# Designing a minibinder for an HPt domain

The target is an HPt domain-containing protein from Campylobacterota.

Target sequence, possibly a single domain of the protein: MLREILRDNLDELLLAIQKIARAFEIVQGQYVDAEDINQIKRMIHSLKGSLQAIGMHDEAAAAIELEEEIFRFLNNTGDKGIYIGKEEVNGWFTRLNAIEFSLKGYMF

Starting minibinder: METRAEREERIRRALIAAVRRELERMGLADLISDADIAEAVDERRPGFNKGPRALGRVYASAIEELVRLARRRLAQ

The predicted pose of the binder on its target:
Amino acid sequence: MLREILRDNLDELLLAIQKIARAFEIVQGQYVDAEDINQIKRMIHSLKGSLQAIGMHDEAAAAIELEEEIFRFLNNTGDKGIYIGKEEVNGWFTRLNAIEFSLKGYMF
Amino acid sequence: METRAEREERIRRALIAAVRRELERMGLADLISDADIAEAVDERRPGFNKGPRALGRVYASAIEELVRLARRRLAQ
């Protein structure tokens, strides 16, 4: 039952993850404003909601942790923006890629 | 038709490829060989059969180990 529900939703979930990954690539090494980070946070929030809706609670919890890690940058918003270092993005990618691998694991 | 061994090999190849790609994105590929990646993934083989959530943890822990290895080699 869960495997069948995931199979029906997997392409959309992977597409959402790919969009988030691209957003990470775009902001890496850049000064960004709070709205850029809010957009990424909203994308992850939406991913979390999709995972919860189909009963994938462990993966949704991982998305929550990622959302919370990124939220830190919103608390430091200034007029010139927040610099997004490579080490920060590396941590974000590790969390996101782990979620992706867990989702694909249902298809192995 | 796929055997357990064949499934585990498919998982192994997918993990190695994902780890390699991420190390390349990090700029650490010159410090970590294909043999290093294979060893880190193979050490985690018991996790291949503990469900999909465990695969995410295998990926993340392999990355963490290989990043630590890369940092040690960079310091030398």
């Amino acid at each position: 039952m869960l495997r069948e529900i995931l199979r029906d939703n997997l392409d959309e979930l992977l597409l959402a993850i790919q969009k988030i990954a691209r957003a990470f690539e775009i902001v890496q090494g850049q000064y960004v404003d709070a709205e850029d980070i809010n957009q990424i946070k909203r994308m992850i929030h939406s991913l979390k909601g999709s995972l919860q809706a189909i009963g994938m609670h462990d993966e949704a919890a991982a998305a929550i942790e990622l959302e919370e890690e990124i939220f830190r940058f919103l608390n430091n918003t200034g007029d010139k923006g927040i610099y997004i270092g490579k080490e920060e993005v590396n941590g974000w990618f590790t969390r996101l890629n782990a979620i992706e691998f867990s989702l694909k694991g249902y298809m192995f | 038709m796929e055997t357990r061994a064949e499934r585990e090999e498919r998982i192994r190849r997918a993990l190695i490829a994902a780890v390699r790609r991420e190390l390349e994105r990090m700029g650490l590929a010159d410090l970590i060989s294909d043999a290093d990646i294979a060893e880190a993934v193979d050490e985690r083989r018991p996790g291949f059969n503990k469900g999909p959530r465990a695969l995410g943890r295998v990926y993340a822990s392999a990355i963490e180990e290989l990043v630590r290895l890369a940092r040690r080699r960079l310091a030398q």

Every structure and every effect on binding described here is a computational prediction, with nothing measured in the lab.

## Helix 1 and the target surface from N90 to F101

The starting sequence is our baseline, and the first replacement is E to F at position 22, where the binder's glutamate hydrogen-bonds to target N97. True or false: this design would bind better than the baseline.

Prediction: False, it is expected to bind far less well.

The binder can no longer be placed on the target with confidence, so there are no new contacts to read. Phenylalanine's side chain cannot hydrogen-bond as glutamate does, and its bulky ring probably suits this partly polar spot poorly.

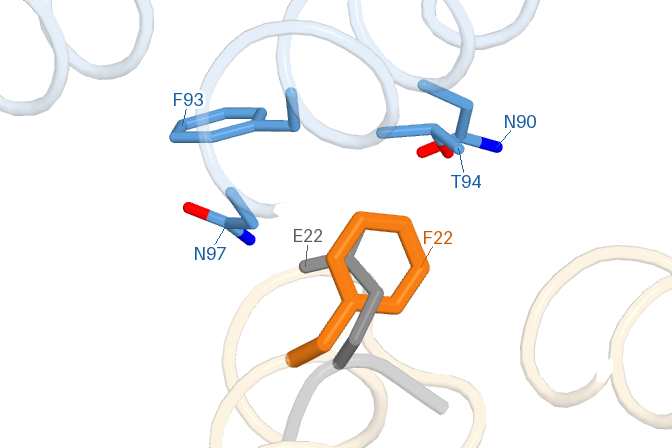
E to F at position 22, with the old side chain in gray, the new one in orange, and target N90, F93, T94 and N97 in blue. These views use one predicted model apiece and draw its polar contacts as dashes; the text goes by what most predictions agree on, which may be fewer bonds.

Binder L15 rests against the ring of target F101. Would a design with L to E at position 15 bind less well than the baseline?

Prediction: Yes, modelled binding is much weaker.

Again, no reliable bound arrangement emerges. Burying a charge against an aromatic ring means stripping away its water with little in return, which likely explains the loss.

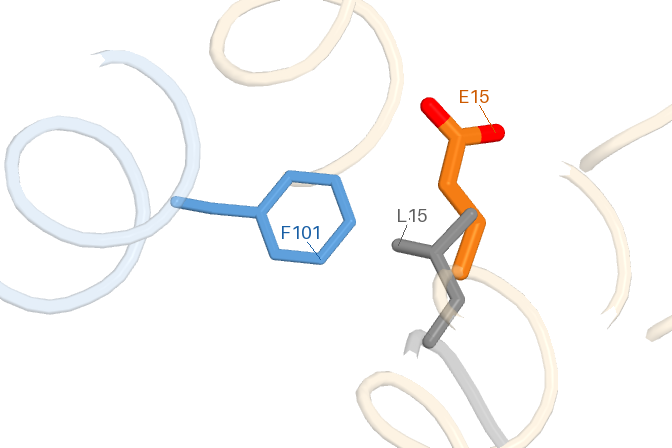
L to E at position 15, beside target F101.

Binder R25 hydrogen-bonds to target Q28 and N90 while leaning on F93. Does R to L at position 25 hurt binding?

Prediction: Yes, predicted binding falls sharply.

Leucine makes no lasting contact with the target, although binder E22 now touches and hydrogen-bonds to target T94. The position seems to need arginine's reach and polar tip.

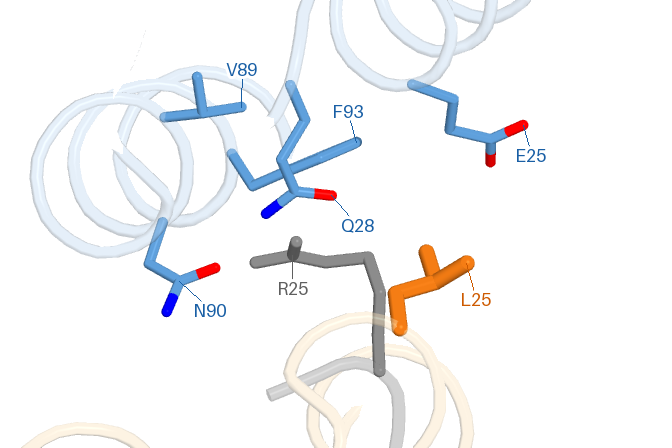
R to L at position 25, with target E25, Q28, V89, N90 and F93.

## Around target T94

On helix 3, binder I63 only grazes target T94. Can we make I to K at position 63 without worrying about losing binding?

Prediction: No, binding is expected to drop steeply.

Lysine lies against T94 and hydrogen-bonds to it, so the contacts alone do not explain the result. Perhaps isoleucine supports the binder's own core, or the site is too enclosed for a charge.

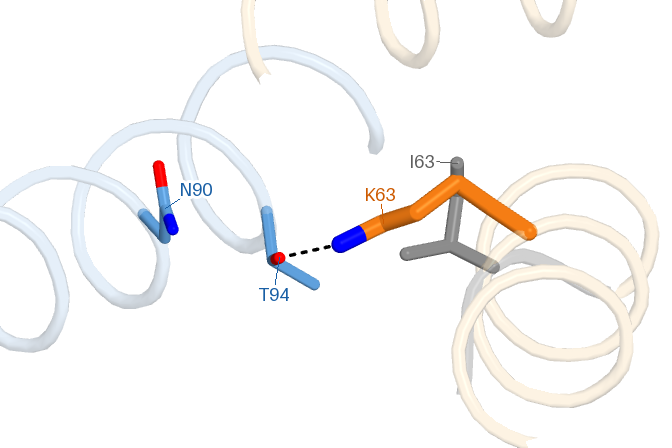
I to K at position 63, near target N90 and T94.

Back on helix 1, E to T at position 22 puts a short, neutral side chain in place of the glutamate that bonds to target N97. True or false: this design would outperform the baseline.

Prediction: False, its computed binding is weaker.

Threonine keeps the N97 bond, but binder R25 loses its bonds to target Q28 and N90, and binder R7 stops resting on target F108. Binder R53 gains a salt bridge to target E59 and a hydrogen bond to Y106, and binder L55 meets target F101. The shorter side chain may reach N97 only by shifting the interface unfavorably.

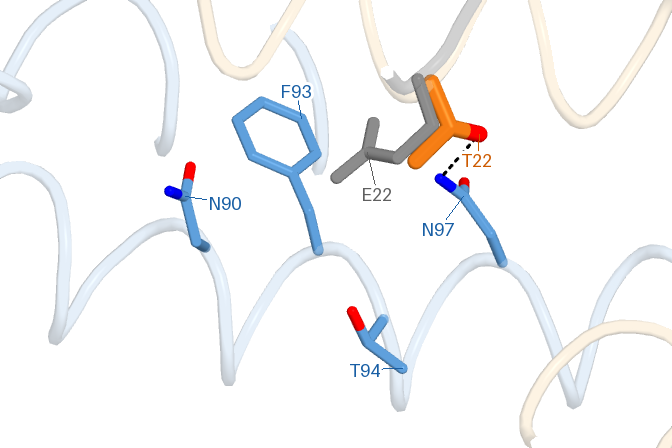
E to T at position 22, among target N90, F93, T94 and N97.

Binder A60, on helix 3, lightly brushes target T94 and A98. Would A to S at position 60 leave the design binding less well?

Prediction: Yes, it is predicted to bind less well.

Serine brushes the same residues, while binder P52 and L55 settle against target S102 and F101, respectively. Those contacts offer no clear explanation, though the added hydroxyl may be partly buried without a partner.

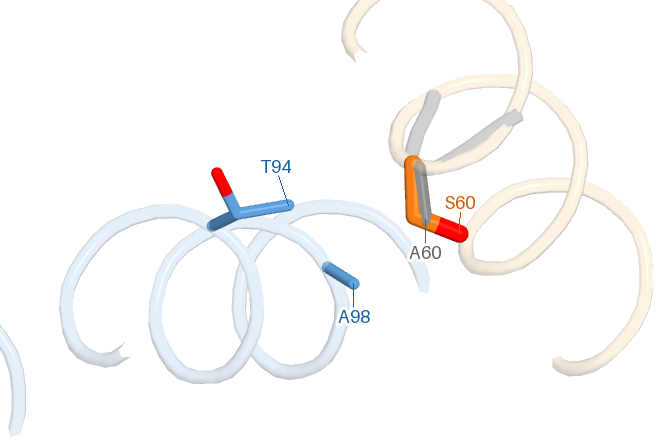
A to S at position 60, facing target T94 and A98.

## The patches at target F93 and Y106

Next comes R to H at position 25, replacing the arginine that bonds to target Q28 and N90 and lies against F93. Does it hurt binding?

Prediction: Yes, modelled binding declines.

Histidine keeps the F93 contact but makes neither bond. Binder E22 gains packing and hydrogen bonds with target T94, while binder Y59 loses its bond to target N97 and binder R7 its packing against target F108. Histidine is probably too short to stand in for arginine.

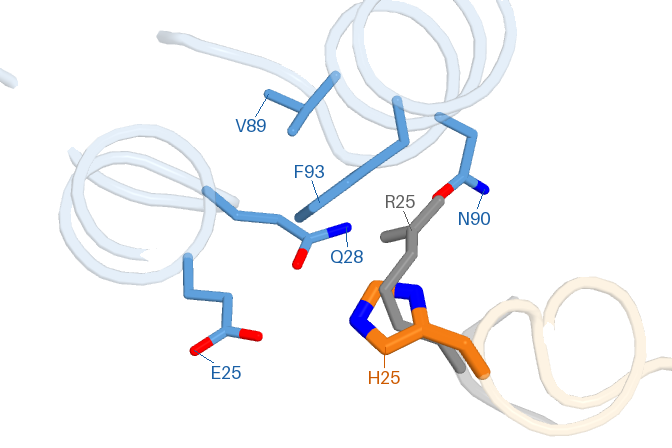
R to H at position 25, near target E25, Q28, V89, N90 and F93.

Binder P52, on helix 3, nestles against target G105 and Y106, and its backbone hydrogen-bonds to S102. Is P to A at position 52 safe to order without losing binding?

Prediction: No, binding is expected to drop.

Alanine preserves these contacts, and binder L55 adds one with target F101, so the cause is not evident at the interface. Proline's rigid ring may help shape this end of the helix.

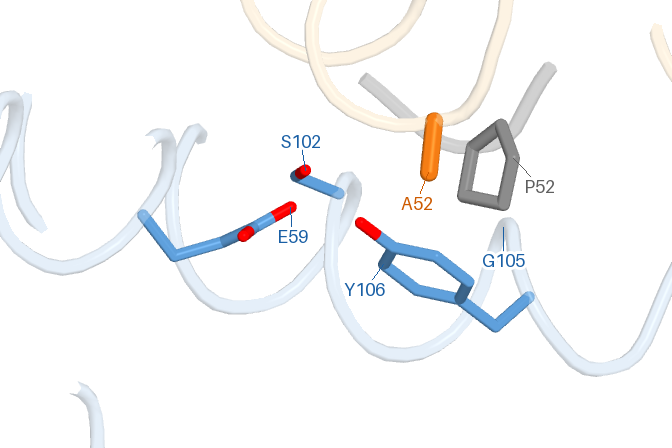
P to A at position 52, with target E59, S102, G105 and Y106.

R to Q at position 25 puts a neutral amide where arginine meets target Q28, N90 and F93. True or false: this design would beat the baseline.

Prediction: False, it falls short in predicted binding.

Glutamine finds no stable partner. Binder E22 engages target T94 and binder L55 meets target F101, but binder R7 no longer lies against target F108, and binder Y59 loses its bond to target N97. Taken with leucine and histidine, this suggests that position 25 needs length as well as polarity.

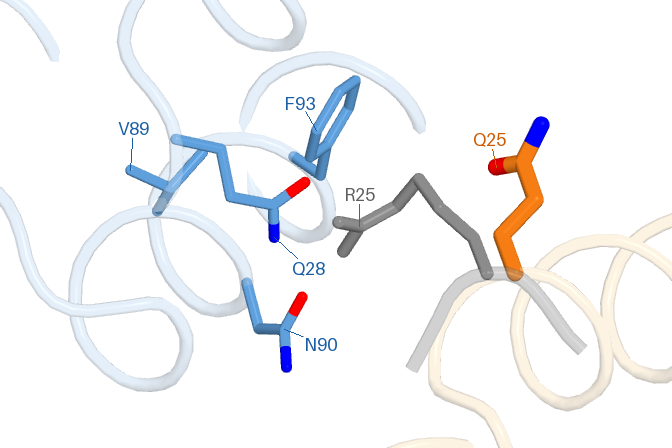
R to Q at position 25, beside target Q28, V89, N90 and F93.

## Around the target's F101 and F108 rings

Binder A18, on helix 1, touches target F101 with its methyl group. Would a design with A to L at position 18 bind less well than the baseline?

Prediction: No, it is expected to bind better.

Leucine reaches both F101 and N97 on the target. Binder R21 also forms a salt bridge with target E100, and binder L55 closes against target F101 and G105. The larger hydrophobic side chain likely fills space that alanine leaves open. This design becomes the baseline, carrying L18 forward.

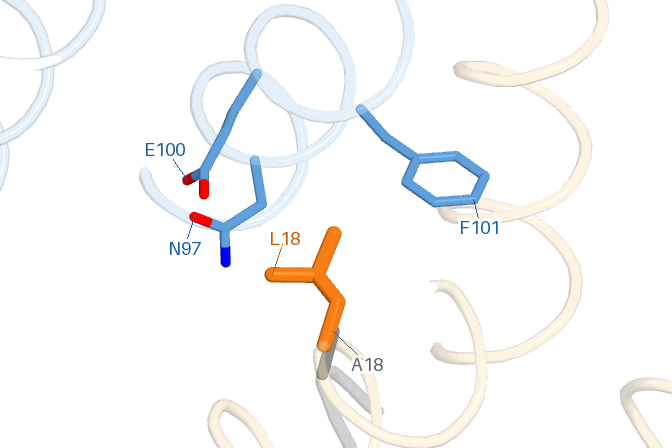
A to L at position 18, with target N97, E100 and F101.

In this baseline, binder Y59 on helix 3 lies across target T94, N97 and A98 and hydrogen-bonds to N97. Does Y to M at position 59 hurt binding?

Prediction: Yes, computed binding suffers badly.

Methionine touches target N97, A98 and F101, but gives up the T94 contact and the hydrogen bond. Binder M26 also loses a backbone bond to target K86. A flexible chain apparently cannot replace a broad ring with a polar tip.

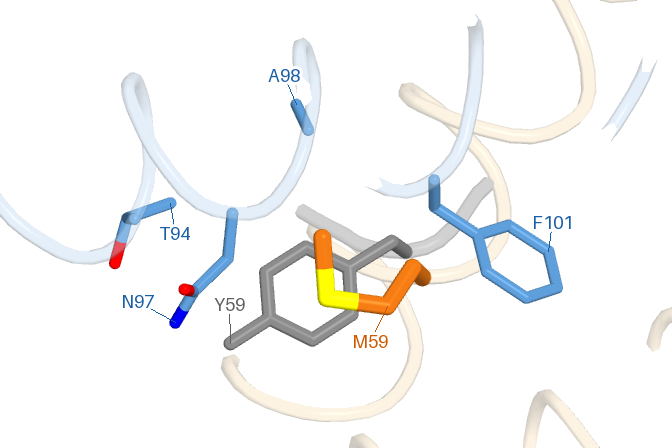
Y to M at position 59, facing target T94, N97, A98 and F101.

Early in helix 1, binder R7 leans on target F108. Can we make R to M at position 7 and count on keeping binding?

Prediction: No, a large loss is predicted.

Methionine still touches F108, though binder A14 loses contact with target F101. That modest change hardly accounts for the outcome. Arginine's charge may matter, since F108 ends the target chain as modelled and could present a negative terminus.

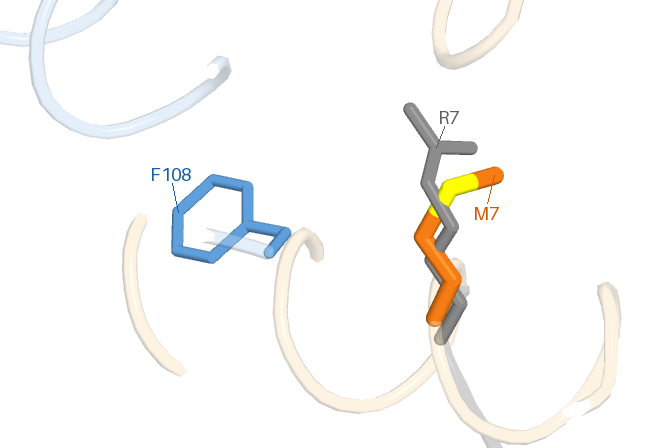
R to M at position 7, beside target F108.

## Helix 3 opposite target E87

Binder R71 forms a salt bridge with target E87, and R to E at position 71 reverses its charge. True or false: this design would outperform the baseline.

Prediction: False, the two are predicted to roughly tie.

The bridge disappears, and glutamate finds no regular contact in its place. Exposed salt bridges often add little because water competes for both partners, which may be the case here. The baseline keeps R71.

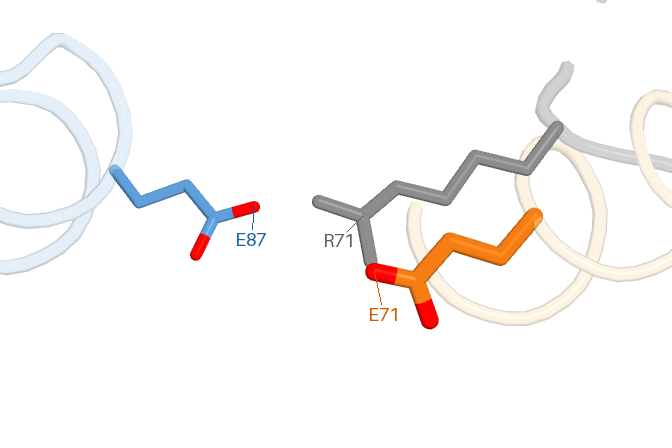
R to E at position 71, opposite target E87.

## Along the binding face of helix 1

Binder I11 sits against target F108. Would I to R at position 11 give a design that binds less well?

Prediction: Yes, expected binding is far weaker.

The binder's placement becomes too uncertain to assign contacts. As at position 15, a charged side chain probably disrupts the hydrophobic surface that covers the target's phenylalanines.

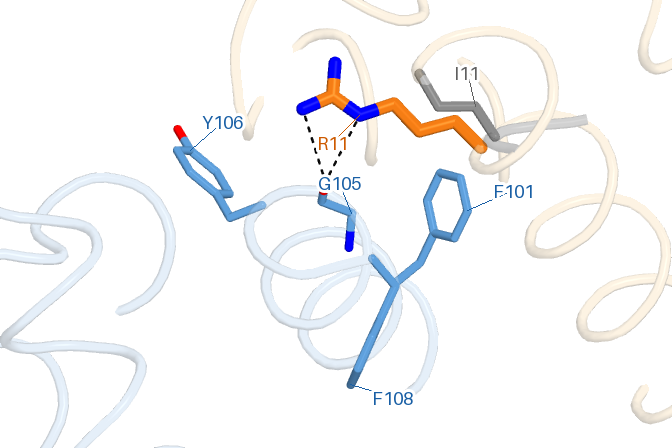
I to R at position 11, with target F101, G105, Y106 and F108.

In the current baseline, binder E22 touches target F93 as well as bonding to N97. Does E to I at position 22 hurt binding?

Prediction: Yes, predicted binding drops severely.

No dependable complex emerges. With both hydrophobic replacements faring far worse and threonine also losing ground, the position seems to call for a hydrogen-bonding group with glutamate's reach.

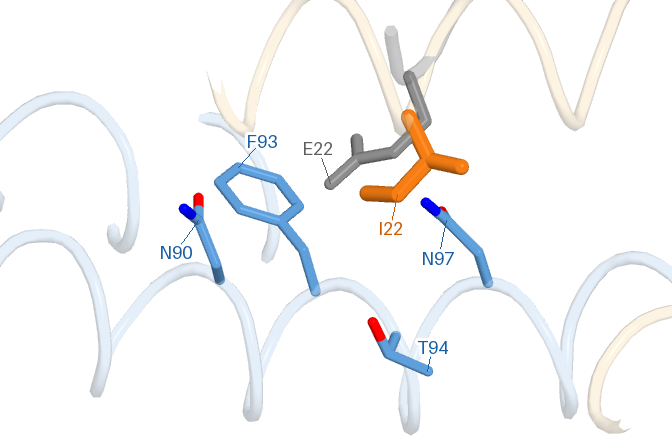
E to I at position 22, near target N90, F93, T94 and N97.

## Along helix 3

Binder R53 rests against target D58. Can we order R to P at position 53 without fear of losing binding?

Prediction: Yes, binding is predicted to improve.

Proline keeps the D58 contact, while binder L18 slips away from target N97, so the contacts do not explain the gain. Proline is often comfortable in a helix's first turn and may stiffen the backbone in a useful shape. P53 joins L18 in the baseline.

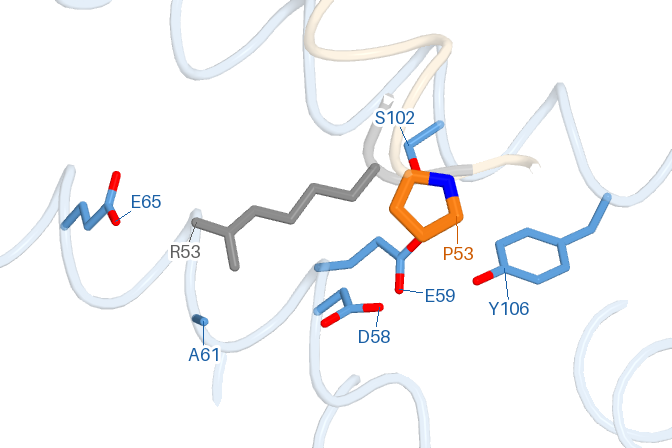
R to P at position 53, with target D58, E59, A61, E65, S102 and Y106.

Binder V67 has no consistent contact with the target, and V to T at position 67 exchanges a methyl group for a hydroxyl. True or false: this design would bind better than the baseline.

Prediction: True, modelled binding improves.

Threonine makes no consistent contact either. Elsewhere, binder I11 reaches target F101, and the backbones of binder P53 and G56 hydrogen-bond to target S102. The effect is presumably indirect, perhaps a small adjustment in how the helices sit. T67 is kept.

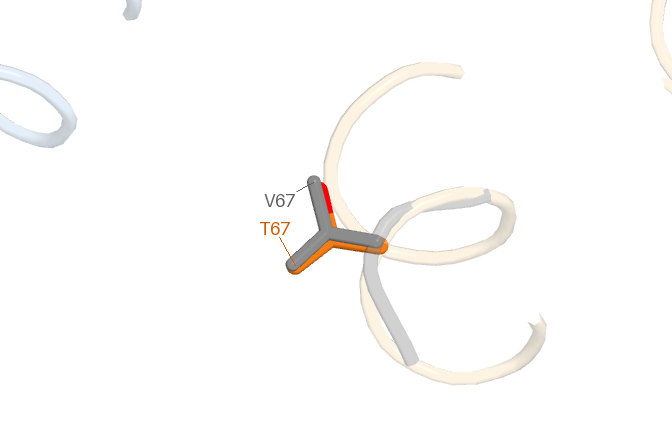
V to T at position 67, with no target residue close enough to be drawn.

## What this target wants from a binder

The best design combines A to L at position 18, R to P at position 53 and V to T at position 67. Its interface is confidently modelled, and its predicted binding is far better than that of the starting design.

Final sequence: METRAEREERIRRALIALVRRELERMGLADLISDADIAEAVDERRPGFNKGPPALGRVYASAIEELTRLARRRLAQ

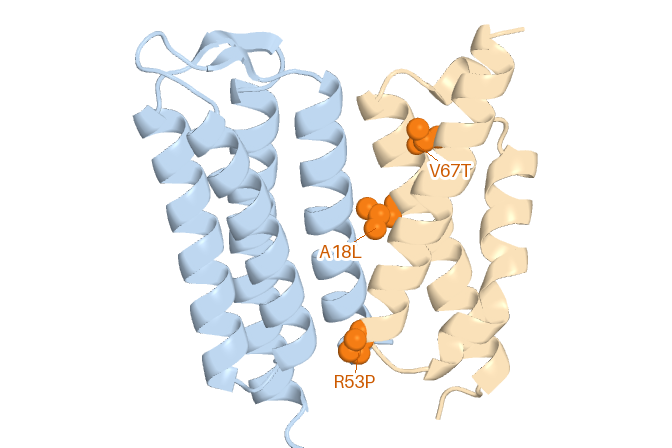
The final complex, with the target in pale blue, the binder in pale orange and the side chains changed from the start as orange spheres.

The predictions favor a hydrophobic cover for target F101 and F108, built from binder I11, A14, L15, L18 and L55 and flanked by R7 and R10. Leucine is preferred to alanine at position 18, and arginine to methionine at position 7.

Beside that patch, they favor long side chains that both pack and hydrogen-bond: binder E22 and Y59 at target N97, and binder R25 across target Q28, N90 and F93. On helix 3, they prefer prolines at positions 52 and 53, where the backbone meets target S102, and threonine at position 67, away from direct contact. The salt bridge from binder R71 appears dispensable.

The predictions argue against charged replacements like those tried at binder positions 11, 15 and 63, hydrophobic or shorter side chains at 22 and 25, methionine at 59 and serine at 60. They also caution against judging a replacement by its new contacts, since several designs gain some and still lose predicted binding.